# Mutating an antibody Fv against a DUF503 domain-containing protein

The target is a DUF503 domain-containing protein from Proteinivoraceae.

Target sequence: MKILYIELTIHIFECDNLKRKRNIANSMAAKLKNKFNVSVAQKHDKLLNSFILGLAMVSTEYKLLIKHKEIILNFLEQLEYPIEIVEIHSEII

Starting design, numbered sequentially along each chain: VH: EVQLLESGGRLVQPGGSLTLSCAASGFTFSRYVMSWLRQAPGKGLEWVSGINSRGDYTYYAASVKGRFTISRDNSKNTLYLQMNSLTADDTAVYYCAKNSLTISLSYSDQYWGQGTLVTVSS VL: DIQMTQSPSTLSASVGDRVNITCRASQSVSFFLAWYQQKPGKAPKFLMYKKYPPHTGVPSRFSGSGSGTEFTLTISSLQPDDFATYYCQHDDDLLWTFGQGTKVEIK

In silico complex, binder last:
């Protein structure tokens, strides 16, 4: 079995409250789960404008995970949130 | 500091065989996808082959498939390229490269070695 | 597999010129459309991804634009150090795809 793990460090433009941050993060996670067969988790720090989004997908075929990595990353880049993805960690375990 | 040092490049005759090595240090080698690339004199960059971190999945450019074999020994932090049935078209500087694991969108943690020259000539 | 096509193959320019190099992908590309600079006898040097800020140490005259399948590297005012060959590259984990290169030459 192989696991694709993607972790994103996300900054939100002009975000000054934790509720707005959580609403954006929850919305992004829901869209990922609705579009893809993935597990999604969030990690929040004390910063009002930053959070980490982690997602995982399992497959028996390495090449399928490579293909889905590109599709998922394209989907995330096209999302219309007031965000900047500043760091991407990805690996197939 | 990341270091990739290719070795084994030399003059070989057409139809011959050669194994290239790449010694890696300064990072956890077993966590990274590794690649071989090449550049023929006066030509563009060409990706040759890649191998996943465990070494159980490999992929090859059409121009070398069936003739070249990529492998790795994670206990020795070493990447290999076995080249068989060489032709003049395989003459190039061969580079070892470490793929990125984490990418800041203002930098890449890819790293390239300095290359080793393979010449295939009568 | 994604194919990358650069234009032009060779570009003649003078110091101070604005230079545009185009890269077209056969299908949509995510974050990892990279631009590289290569000078003779040296390994390629990473410049930037797509439209994102240049790597530390890359002069601010370098900028990227584009999305989907068409991307442009722009040098706003060409300097003597910028005469080199430029490549676009897509990183797909095990498979890297390079454009054929654009050589920027002194006019």

The structures and binding effects described here are a prediction model's presumably sensible estimates, and none has been measured.

## VL Phe32 to Trp

In the starting design, our first reference, VL Phe32 of CDR-L1 packs against target Leu73 and Ile88. What does a larger ring do here?

Predicted binding is about the same. Trp trades both hydrophobic partners for target Lys69, and VL Tyr52 loses its hydrogen bond to target Glu77. The ring seems to relocate without improving the fit.

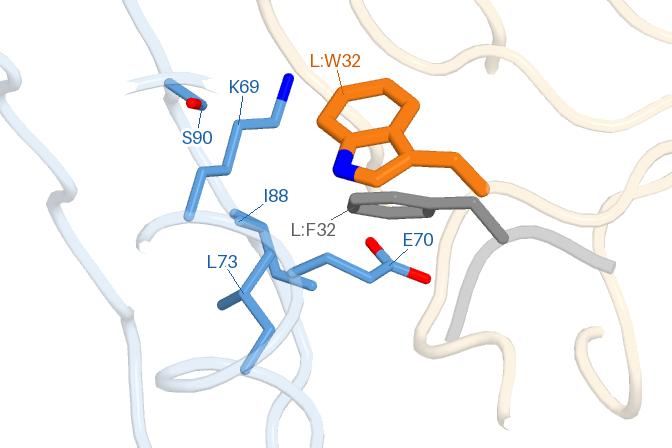
VL Phe32 to Trp near target Lys69, Glu70, Leu73, Ile88 and Ser90, with the old side chain gray, the new one orange and the target's residues blue. The close-ups each come from a single predicted structure, whose polar contacts are dashed; the text counts only contacts that most of the models share.

## VL Phe32 to Leu

Suppose smaller, nonaromatic Leu takes Phe32's place against target Leu73 and Ile88?

The design scores level with the reference. Leu reaches only Leu73, and the VL Tyr52 bond to target Glu77 again disappears. An aromatic ring appears dispensable in this setting.

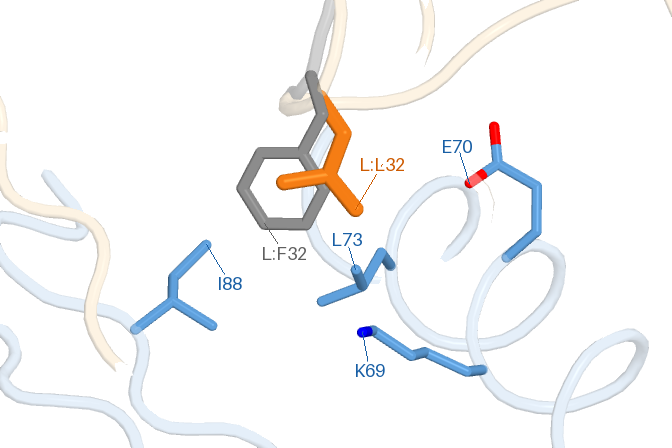
VL Phe32 to Leu, with target Lys69, Glu70, Leu73 and Ile88.

## VL Ser28 to Thr

VL Ser28 in CDR-L1 only grazes target Glu70 and Asn74. Does an added methyl group matter?

Computed binding hardly moves. Thr stays just as distant, probably too peripheral to bury the extra carbon.

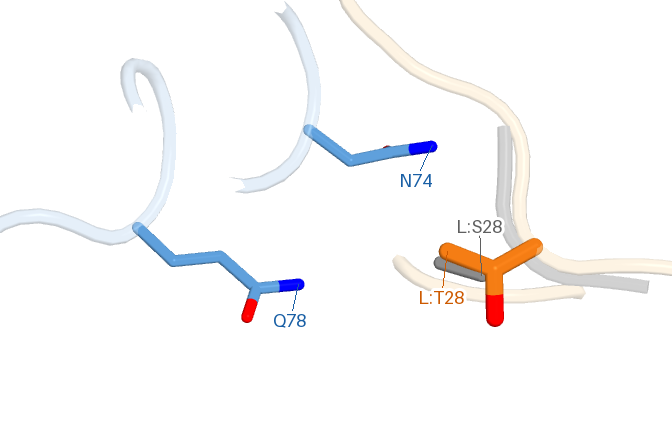
VL Ser28 to Thr, with target Asn74 and Gln78.

## VL Ser30 to Val

VL Ser30 makes backbone hydrogen bonds with target Glu70 and Asn74, bonds to Glu70 a second time, and rests on Leu73 and Asn74. What happens without its hydroxyl?

The predicted effect is neutral. Val keeps only the backbone bond to Glu70 but extends its packing to target Glu77. Among other shifts, VL Lys50 and Tyr52 lose their polar links to Glu77. New packing may offset the lost bonds.

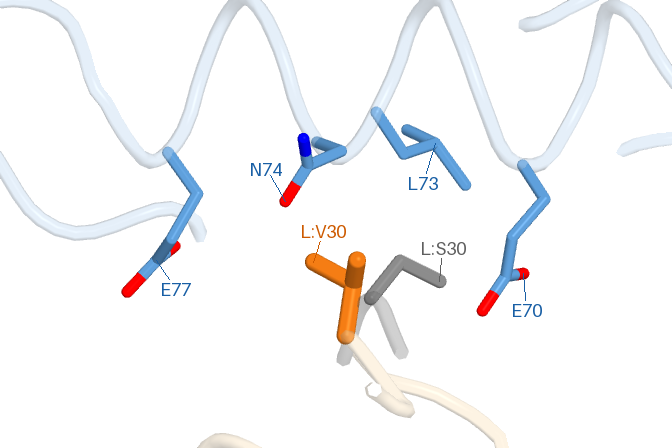
VL Ser30 to Val, with target Glu70, Leu73, Asn74 and Glu77.

## VL Phe31 to Leu

VL Phe31 spans target Leu73 and Glu77 on a helix and Ile85 and Ile88 on a strand. How does Leu compare?

Predicted binding is essentially unchanged. Leu touches only Glu77 and Ile88, while VL Phe32 leaves Ile88 and VL Tyr52 releases Glu77. The contacts do not explain why these losses are tolerated.

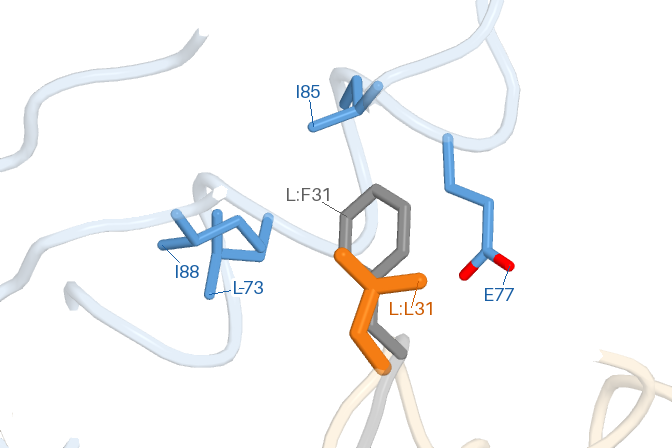
VL Phe31 to Leu, with target Leu73, Glu77, Ile85 and Ile88.

## VH Tyr57 to Phe

In CDR-H2, VH Tyr57 lies against target Tyr62. What does its hydroxyl contribute?

The Phe design scores alongside the reference. It retains Tyr62 and also meets target Lys63, suggesting that the ring does the work.

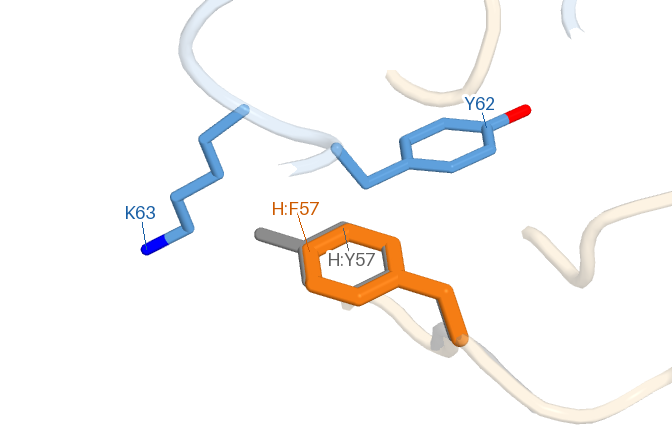
VH Tyr57 to Phe, with target Tyr62 and Lys63.

## VH Leu105 to Trp

VH Leu105 in CDR-H3 forms a backbone-to-backbone hydrogen bond with target Val86, on a strand. What comes of adding bulk?

Computed binding holds steady. Trp packs against target Glu84 and Val86 but gives up the backbone bond. With contacts elsewhere also reshuffled, gains and losses may cancel.

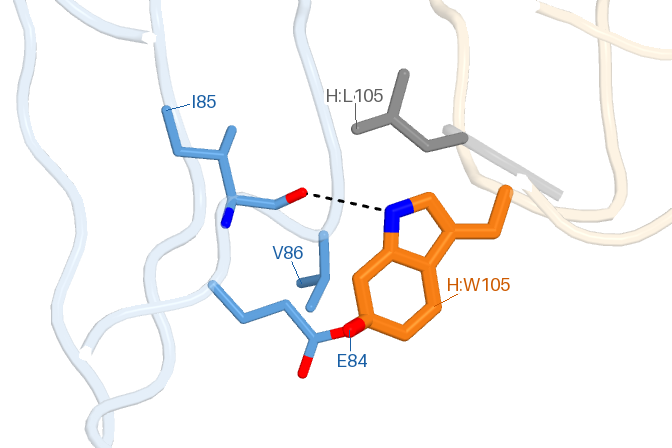
VH Leu105 to Trp, with target Glu84, Ile85 and Val86.

## VH Leu105 to Glu

And if Leu105, with its backbone bond to target Val86, becomes negatively charged Glu?

Predicted binding is stronger, and this design becomes the reference. The backbone bond survives, VH Ser104 now packs against target Glu87, and VL Tyr52 switches its hydrogen bond from target Glu77 to the backbone of Ile85. Glu gains no salt bridge, so the benefit may be indirect: a flexible polar side chain could let the loop settle better along the strand.

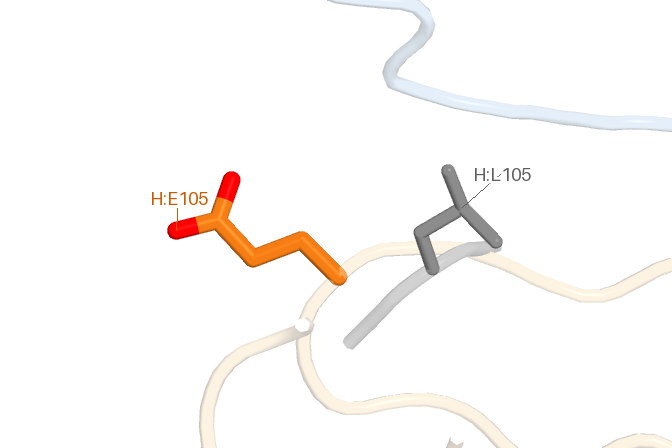
VH Leu105 to Glu, with the old binder laid onto the new pose and no target residue close enough to draw.

## VH Leu101 to Met

VH Leu101 pairs its backbone with target Ser90 and packs against His89 and Glu91. Does a more flexible hydrophobic side chain change anything?

The design scores much like the reference. Met preserves all these contacts, as one might expect where the backbone supplies the hydrogen bonding.

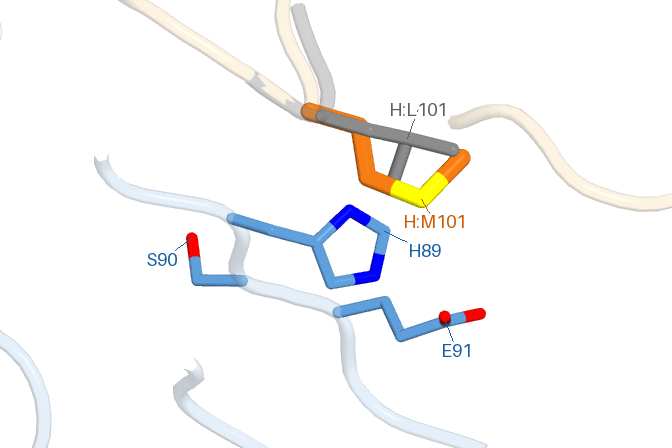
VH Leu101 to Met, with target His89, Ser90 and Glu91.

## VH Asp56 to Gly

VH Asp56 in CDR-H2 forms a salt bridge with target Lys2. What follows from removing the side chain?

Computed binding goes down, so Asp stays. Gly makes no lasting target contact, and new packing of VH Tyr57 on Lys2 does not compensate. The lost charge pair is the likely cause, especially with positive VH Arg54 near Lys2, though Gly may also loosen the loop.

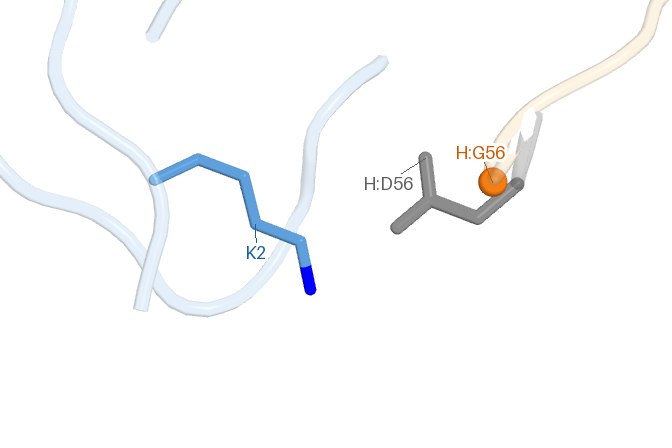
VH Asp56 to Gly, with target Lys2.

## VH Thr102 to Tyr

VH Thr102 packs against target Glu87 and hydrogen-bonds to His89. How does a large aromatic residue fare?

The predicted effect is negligible. Tyr packs on both but loses the hydrogen bond. VH Ile103 and Ser104 gain backbone bonds to Glu87, while VH Glu105 loses its bond to target Val86. The loop seems to exchange one arrangement for a comparable one.

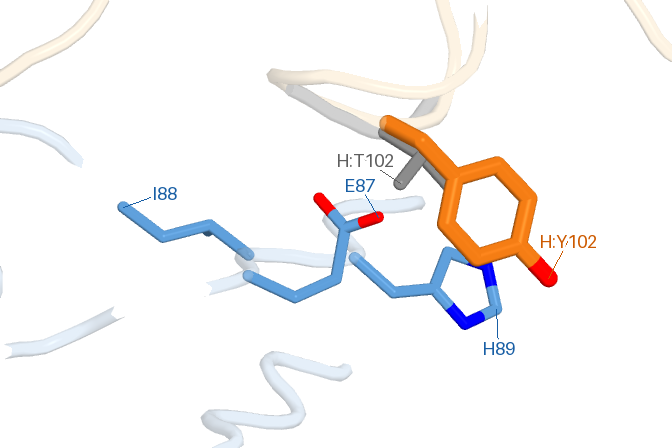
VH Thr102 to Tyr, with target Glu87, Ile88 and His89.

## VL Leu33 to Ser

VL Leu33 in CDR-L1 has no persistent contact with the target. What might a small polar residue do here?

The design is predicted to bind more tightly, and Ser33 joins VH Glu105 in the reference. Ser makes no steady contact either, but VL Phe32 now reaches target Ser90, and VL Lys51 and framework Ser67 pack against target Glu77. Shrinking this residue plausibly lets the surrounding loops shift toward the target.

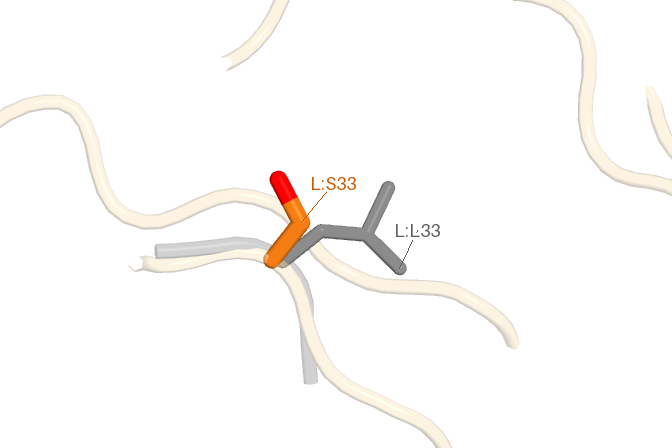
VL Leu33 to Ser, with no target residue close enough to draw.

## VH Ser104 to Asn

VH Ser104 rests against target Glu87. What difference does a longer polar side chain make?

Computed binding stays level. Asn keeps the packing and adds a hydrogen bond to Glu87, which may merely replace one with water.

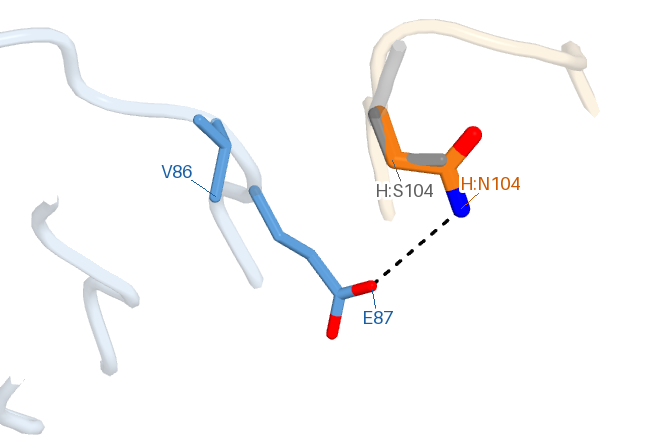
VH Ser104 to Asn, with target Val86 and Glu87.

## VH Glu105 to Lys

In the current reference, VH Glu105 packs on target Val86, bonds to its backbone, and sits near the like charge of target Glu84. What does reversing the charge do?

Predicted binding is comparable, and Glu remains. Lys keeps the Val86 contacts and adds packing and a salt bridge with Glu84. The sign of the charge apparently matters little, perhaps because water screens it.

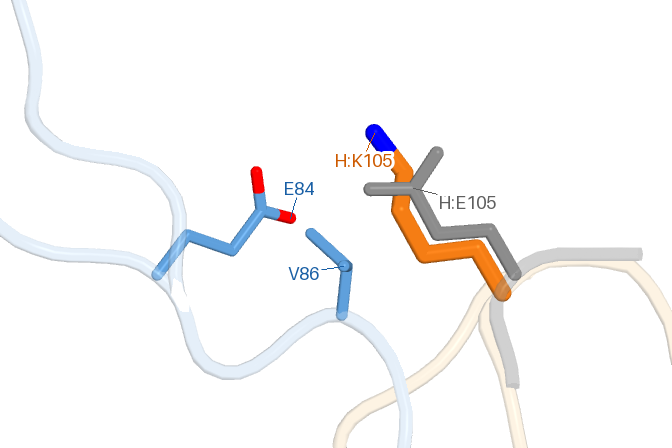
VH Glu105 to Lys, with target Glu84 and Val86.

## VL Phe32 to Trp, beside Ser33

VL Phe32 now packs against target Leu73, Ile88 and Ser90. How does Trp behave in this setting?

It scores above the reference and is kept. This time Trp holds all three partners, and its broader ring probably covers them more fully. The neighboring Ser33 may make room, although VH Glu105 is also new since the earlier attempt, so the two influences cannot be separated.

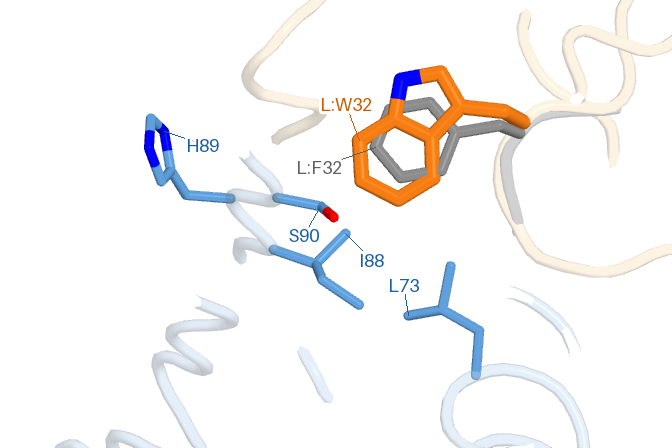
VL Phe32 to Trp, with target Leu73, Ile88, His89 and Ser90.

## What this target wants from a binder

The best design combines VH Leu105 to Glu, VL Leu33 to Ser and VL Phe32 to Trp. Its predicted binding is far stronger than the starting design's, and its interface is modelled with confidence.

Final design: VH: EVQLLESGGRLVQPGGSLTLSCAASGFTFSRYVMSWLRQAPGKGLEWVSGINSRGDYTYYAASVKGRFTISRDNSKNTLYLQMNSLTADDTAVYYCAKNSLTISESYSDQYWGQGTLVTVSS VL: DIQMTQSPSTLSASVGDRVNITCRASQSVSFWSAWYQQKPGKAPKFLMYKKYPPHTGVPSRFSGSGSGTEFTLTISSLQPDDFATYYCQHDDDLLWTFGQGTKVEIK

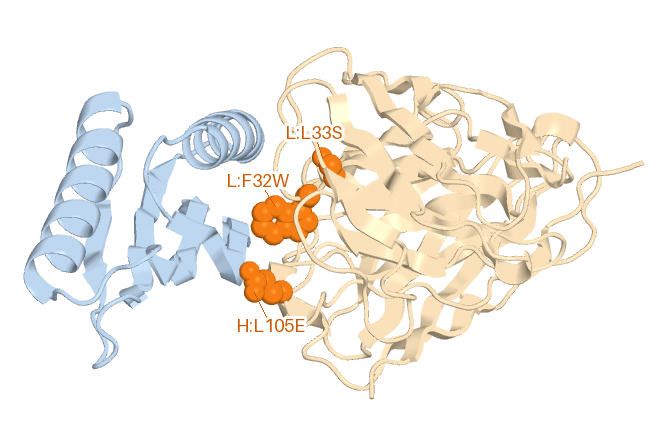
The final complex, with the target pale blue, the binder pale orange and side chains that differ from the start as orange spheres.

The predictions favor a CDR-H3 that pairs with the target's strand, with the backbones of VH Leu101, Ile103 and Glu105 bonding to target Ser90, Ile88 and Val86. VH 101 accepts Leu or Met, while VH 105 does best with a long polar side chain of either charge.

Over target Leu73 and Ile88, they favor hydrophobic residues at VL 31 and 32, particularly Trp32 in a design with small Ser33 and VH Glu105. Target Tyr62 is covered by a ring at VH 57, either Tyr or Phe, together with VL Asp93 and Leu94.

Among the charged contacts, the predictions support keeping acidic VH Asp56 opposite target Lys2. Salt bridges from VH Arg31 to target Glu91, VL Lys50 to target Glu77 and VL Asp93 to target Lys69 are also present, though those binder residues are never mutated here.

The computed results argue against stripping the side chain from VH 56, and against counting on extra bulk or an added polar bond alone. They also caution against dismissing a mutation after one try, since its predicted value can depend on the rest of the binder.